Client: The target is a DUF2442 domain-containing protein from Mucilaginibacter: MESETPSFRFALEYAGESVNCEVVMKSACYDILFDDRWMASIEHTDDFTWIQASGVILPESIIDEIGLRVESEYK
The starting nanobody, numbered sequentially, is: QVQLQESGGGLVQAGGSLRLSCKASGIAFSSAMTTWYRQAPGKERELVALIFPNGFPGTVDSVKGRFTISRDNVQNTVYLEMNNLKPEDTAVYYCNARDPATKRDYWGQGTQVTVSS

Backbone model:
């Protein structure tokens, strides 16, 4: 259990559902949870874009939305 | 009393197909997020596919185009159709349902899938 790992939560509209999105910062990626269920990991690229590293295939627009929120939260 | 029971596993040759079923009592799949996980010996359990209460499905990249998750609300059963099976798909497959009101997870006992070359 990584109780000291930075994380934040926000509401996200996905697939016609409002989900509680939690983003957990890891050493090389961000883990994404919808309603406390791990969905995916995303990574920030050198070109200021976000890509999905693993997990359930998410739409690019959702990955971008989460990535923008990460940038806002962790300037 | 929520209970989930997986079935449909077995031994199949590479390139073959299986359909797994997860039948529930005490929870309606039409109101729960349902997820299939798998765990191979010596490996961590991994997400394979999920279906939201409104019926929207998702899969991981490694099974895209080969596995399909679906639901039958009359039978209160979720299915995982697995096609073009590969030896790396060998694992115990687990069904999970999450109650949206309580956020509790319920697990089945698992069903073994073995894909021989």
How does it sit?

Consultant: All structures and outcomes here are computed predictions, not measurements. The nanobody's CDR2 and nearby framework cover target Tyr14, Met39, Val56 and Ile57. Its Thr35, Tyr37 and Asn96 hydrogen-bond to target Arg37, with which its Asp105 forms a salt bridge. Each mutant is compared with the template, the best design so far.

Client: Would mutating Gly58 to Asn and Asp105 to Glu hurt the nanobody's grip?

Consultant: Yes, predicted binding weakens. Gly58 in CDR2 grazes target Val56, and Asp105 in CDR3 pairs with target Arg37. The mutant has no reliable pose, and the two effects cannot be separated.

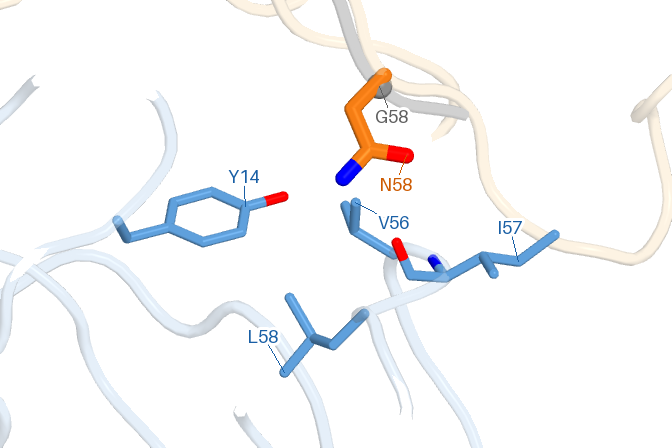
Gly58 to Asn, overlaid on the template's pose near target Val56 and Ile57, with old side chains gray, new ones orange and target residues blue. These views use one predicted model apiece and draw its polar contacts as dashes; only those that persist from model to model count as bonds in the text.

Client: Is binding worse or better with Leu50 to Trp and Phe56 to Val?

Consultant: Worse, by prediction. In CDR2, Leu50 rests on target Met39 and Val56, and Phe56 on target Tyr14 and Ala15. Added bulk at one site or lost bulk at the other might disturb the fit, but no trustworthy pose emerges.

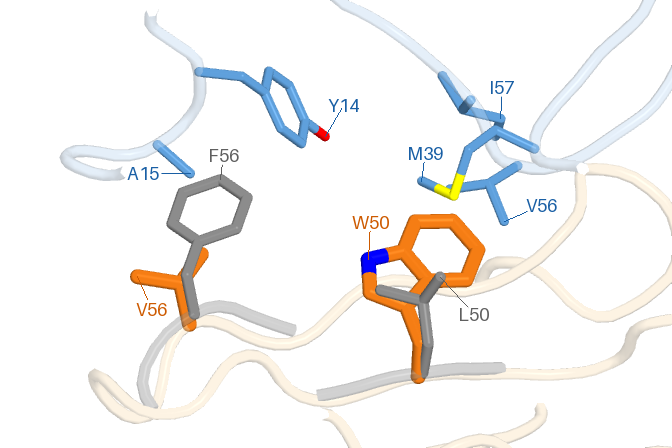
Leu50 to Trp and Phe56 to Val, overlaid on the template's pose near target Tyr14, Met39 and Val56.

Client: Suppose I say Asp105 to Glu alone impairs recognition. True?

Consultant: True, in the model, and the pose becomes uncertain. The charge is unchanged, so the extra length may suit target Arg37 poorly in this template.

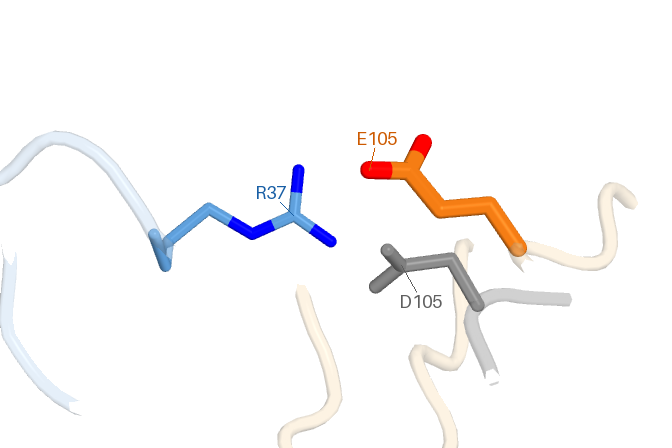
Asp105 to Glu beside target Arg37.

Client: Would Asp105 to Thr hurt?

Consultant: Yes, weaker binding is expected, again without a dependable pose. Neutral threonine cannot keep the salt bridge to target Arg37.

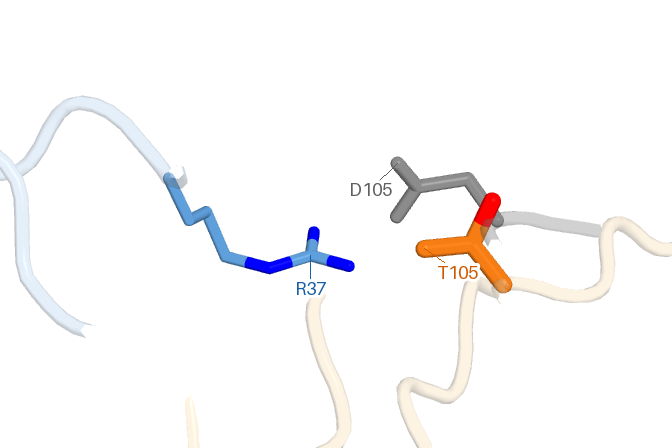
Asp105 to Thr beside target Arg37.

Client: Worse or better with Pro100 to Lys?

Consultant: Better, as modelled. Pro100 in CDR3 has no lasting contact, whereas lysine forms a salt bridge with target Glu17, which the nanobody's Phe52 now touches too. Complementary charge probably helps. This mutant becomes the template.

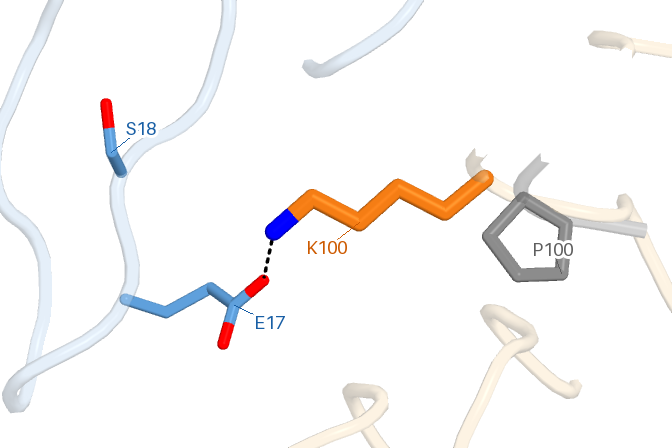
Pro100 to Lys near target Glu17 and Ser18.

Client: Asn54 to Ser, Lys100 to Leu and Lys103 to Gly together impair recognition. True?

Consultant: True, as predicted. In the template, Asn54 of CDR2 hydrogen-bonds to the backbone of target Ala15, Lys100 pairs with target Glu17, and Lys103 of CDR3 has no stable partner. Losing positive charge may matter, but the mutant cannot be placed reliably and no mutation is isolated.

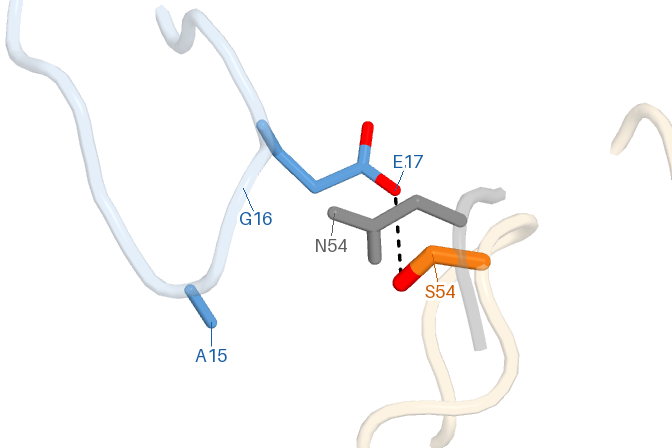
Asn54 to Ser near target Ala15 and Glu17.

Client: Would Leu50 to Ile with Lys100 to His loosen the grip?

Consultant: Yes, computed binding weakens, and the pose is unresolved. Isoleucine changes the shape offered to target Met39 and Val56, while mostly neutral histidine is a poor partner for target Glu17. Either could contribute.

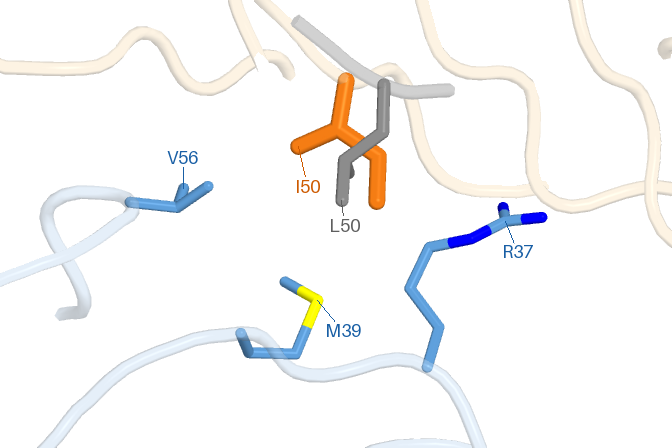
Leu50 to Ile near target Met39 and Val56.

Client: Is Thr59 to Leu worse or better?

Consultant: Neither; predicted binding is about the same, so the template stays. Both residues make a backbone-to-backbone hydrogen bond from CDR2 to target Ile57, which needs no particular side chain.

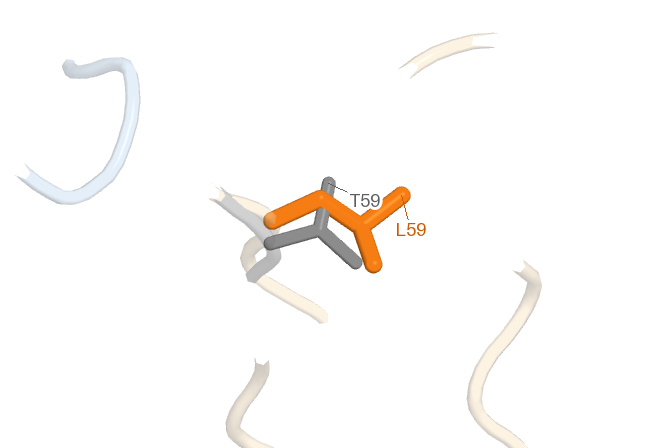
Thr59 to Leu, with no target residue close enough to draw.

Client: Arg98 to Tyr impairs recognition. True?

Consultant: Not true; predicted recognition improves greatly. Arg98 in CDR3 hydrogen-bonds to the backbone of target Asp35 but sits near the like charge of target Arg37. Tyrosine lies against target Asp36 and Arg37 and hydrogen-bonds to that aspartate, plausibly replacing repulsion with packing. Meanwhile, the nanobody's Lys100 switches from target Glu17 to Asp35, and its Leu47 reaches target Trp38. This is the new template.

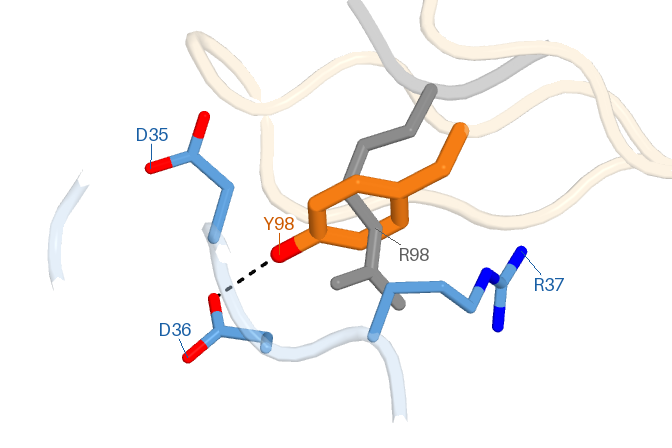
Arg98 to Tyr beside target Asp35, Asp36 and Arg37.

Client: Would Ala101 to Ser with Asp105 to Glu hurt now?

Consultant: No, predicted binding improves, and both are kept. CDR3 position 101 has no steady contact either way, and Glu105 preserves the salt bridge to target Arg37. The contacts do not explain the gain. Since glutamate fares worse in the starting design, its effect seems to depend on its surroundings.

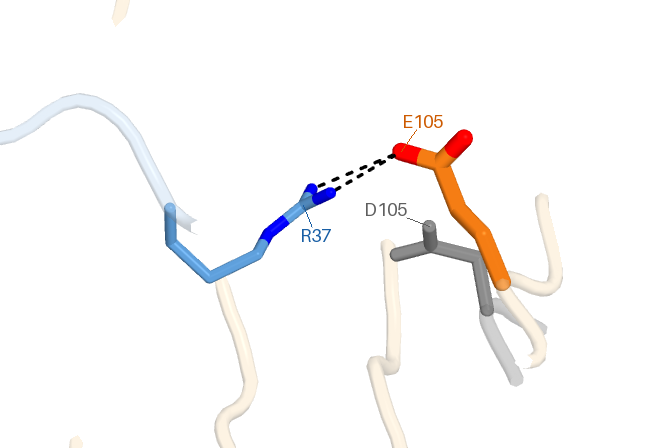
Asp105 to Glu next to target Arg37.

Client: Worse or better with Ala32 to Leu, Met33 to Trp and Phe52 to His?

Consultant: Better, by prediction, and all three join the template. In CDR1, position 32 stays out of contact. Met33 touches only target Arg37, but tryptophan spreads across target Tyr14, Phe34, Asp35, Arg37 and Met39 and hydrogen-bonds to the aspartate. In CDR2, His52 touches target Tyr14 and Glu17, giving up phenylalanine's contacts with target Phe34 and Met39. The broad tryptophan ring may drive the gain, though this mutant cannot establish that.

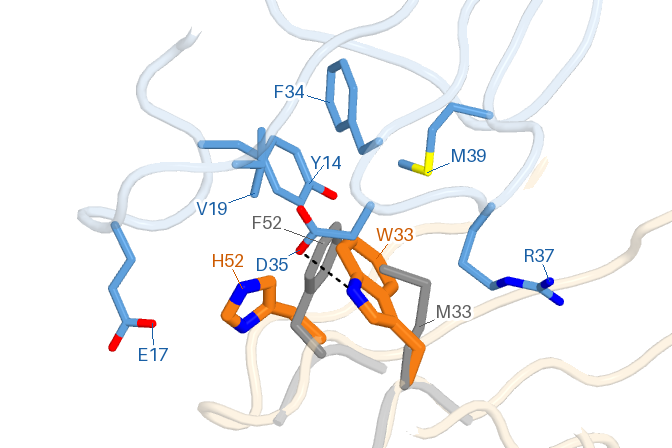
Met33 to Trp and Phe52 to His among target Tyr14, Glu17, Phe34, Asp35, Arg37 and Met39.

Client: Gly58 to Ser impairs recognition. True?

Consultant: Not true; modelled recognition holds steady. Glycine only brushes target Val56, while serine settles against it and hydrogen-bonds to the backbone of target Ile57. The added contacts bring no clear benefit, so glycine stays.

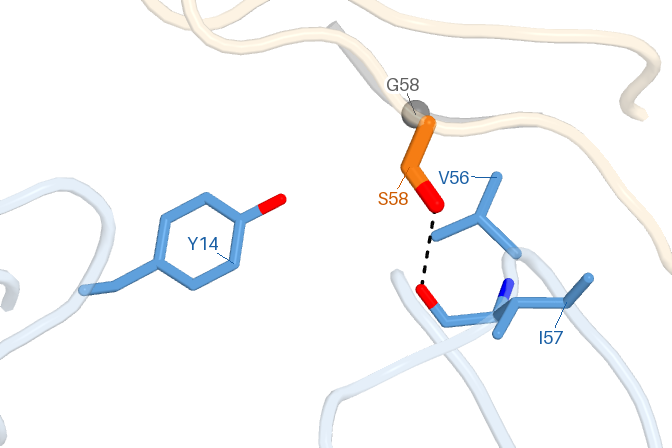
Gly58 to Ser near target Val56 and Ile57.

Client: Would Phe56 to Val alone weaken the grip?

Consultant: No, predicted binding is about level, and the template stands. Valine keeps the contact with target Ala15 but loses target Tyr14. The ring seems dispensable here, perhaps because the nanobody's Trp33 and His52 also cover that tyrosine.

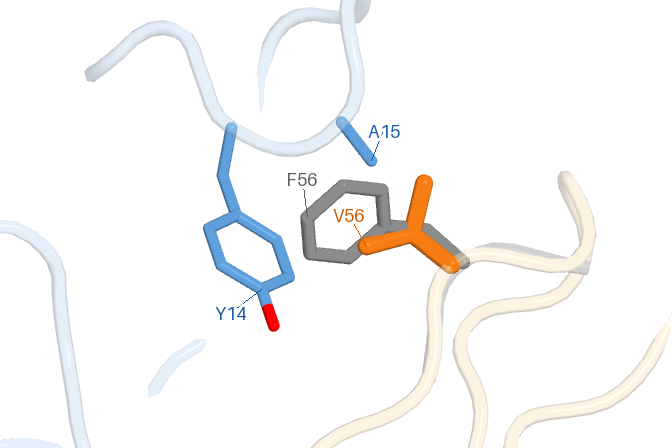
Phe56 to Val near target Tyr14 and Ala15.

Client: Worse or better with Thr59 to Asn and Tyr98 to His?

Consultant: Much worse, as computed. Asn59 keeps the backbone bond to target Ile57. His98 still touches target Arg37 and bonds to the backbone of target Asp35, but loses tyrosine's hold on target Asp36. The nanobody's Trp33 also slips off target Arg37, and its His52 off target Tyr14. Since position 59 tolerates leucine, His98 is the likelier cause, though it is not isolated.

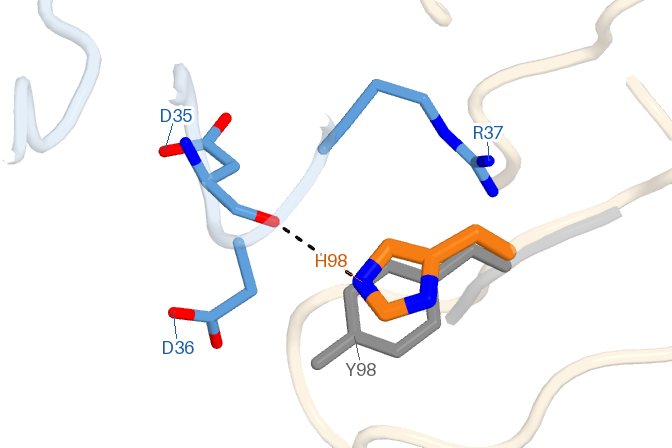
Tyr98 to His beside target Asp35, Asp36 and Arg37.

Client: Asn54 to Ser by itself impairs recognition. True?

Consultant: Not true; expected recognition hardly changes, and the template stays. Asparagine bonds to the backbone of target Ala15 and leans on target Glu17, whereas the shorter serine just skims both. Those contacts apparently add little here.

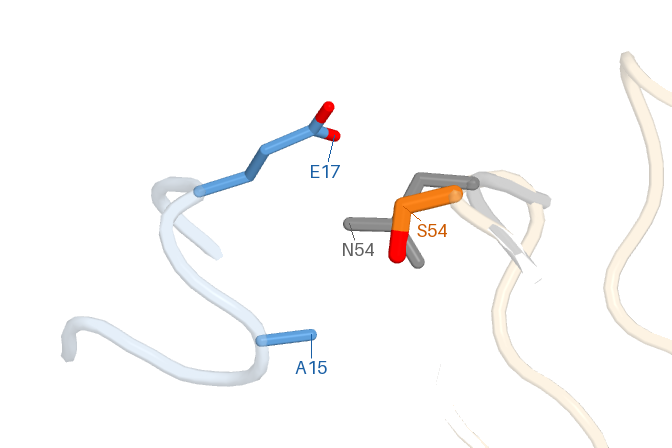
Asn54 to Ser beside target Ala15 and Glu17.

Client: Would Lys100 to His alone hurt?

Consultant: Yes, predicted binding weakens sharply. Histidine still touches target Asp35 and hydrogen-bonds to target Asp36, but lysine's salt bridge to that first aspartate is gone. This acidic loop seems to favor a full positive charge.

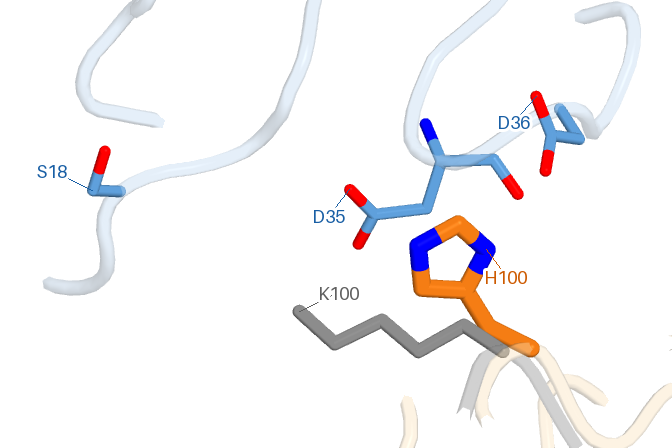
Lys100 to His near target Asp35 and Asp36.

Client: Is Trp33 to Val worse or better?

Consultant: Far worse, in the prediction. Tryptophan spans target Tyr14, Phe34, Asp35, Arg37 and Met39, while valine holds none of them steadily, presumably being too small. The nanobody's Tyr37 and Asn96 regain hydrogen bonds to target Arg37, but these do not compensate.

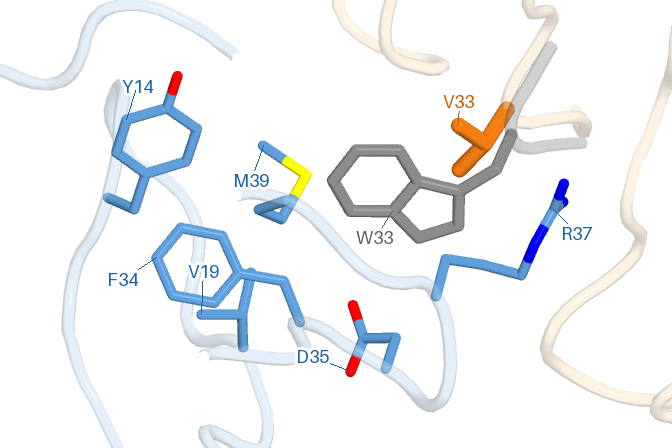
Trp33 to Val among target Tyr14, Phe34, Asp35, Arg37 and Met39.

Client: Which design is best overall?

Consultant: The template carrying Leu32, Trp33, His52, Tyr98, Lys100, Ser101 and Glu105. It has a confidently modelled interface and is predicted to bind far better than the start: QVQLQESGGGLVQAGGSLRLSCKASGIAFSSLWTTWYRQAPGKERELVALIHPNGFPGTVDSVKGRFTISRDNVQNTVYLEMNNLKPEDTAVYYCNAYDKSTKREYWGQGTQVTVSS

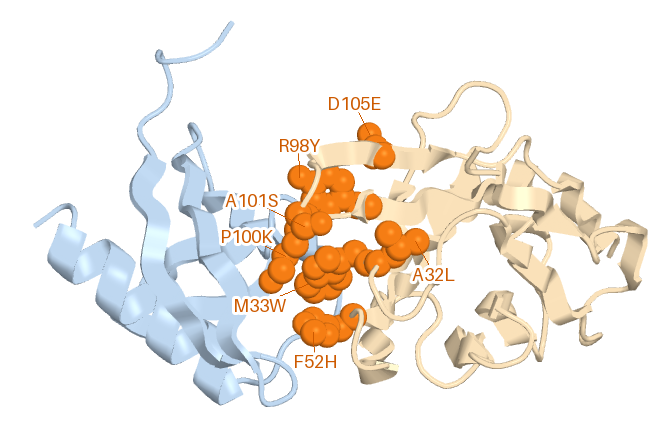
The final complex, with the target pale blue, the nanobody pale orange and side chains that differ from the start as orange spheres.

Client: What does this target want from a binder?

Consultant: The predictions favor a large aromatic at nanobody position 33, covering target Tyr14, Phe34 and Met39, and tyrosine at 98 against target Asp36 and Arg37. They also favor complementary charges: lysine at 100 for target Asp35 and an acid at 105 for target Arg37. Lys103 pairs with target Asp36 and Leu50 covers target Met39 and Val56, though neither is tested alone. Nanobody positions 54, 56, 58 and 59 each tolerate a substitution. The predictions argue against a small residue at 33, histidine at 100, and arginine or probably histidine at 98.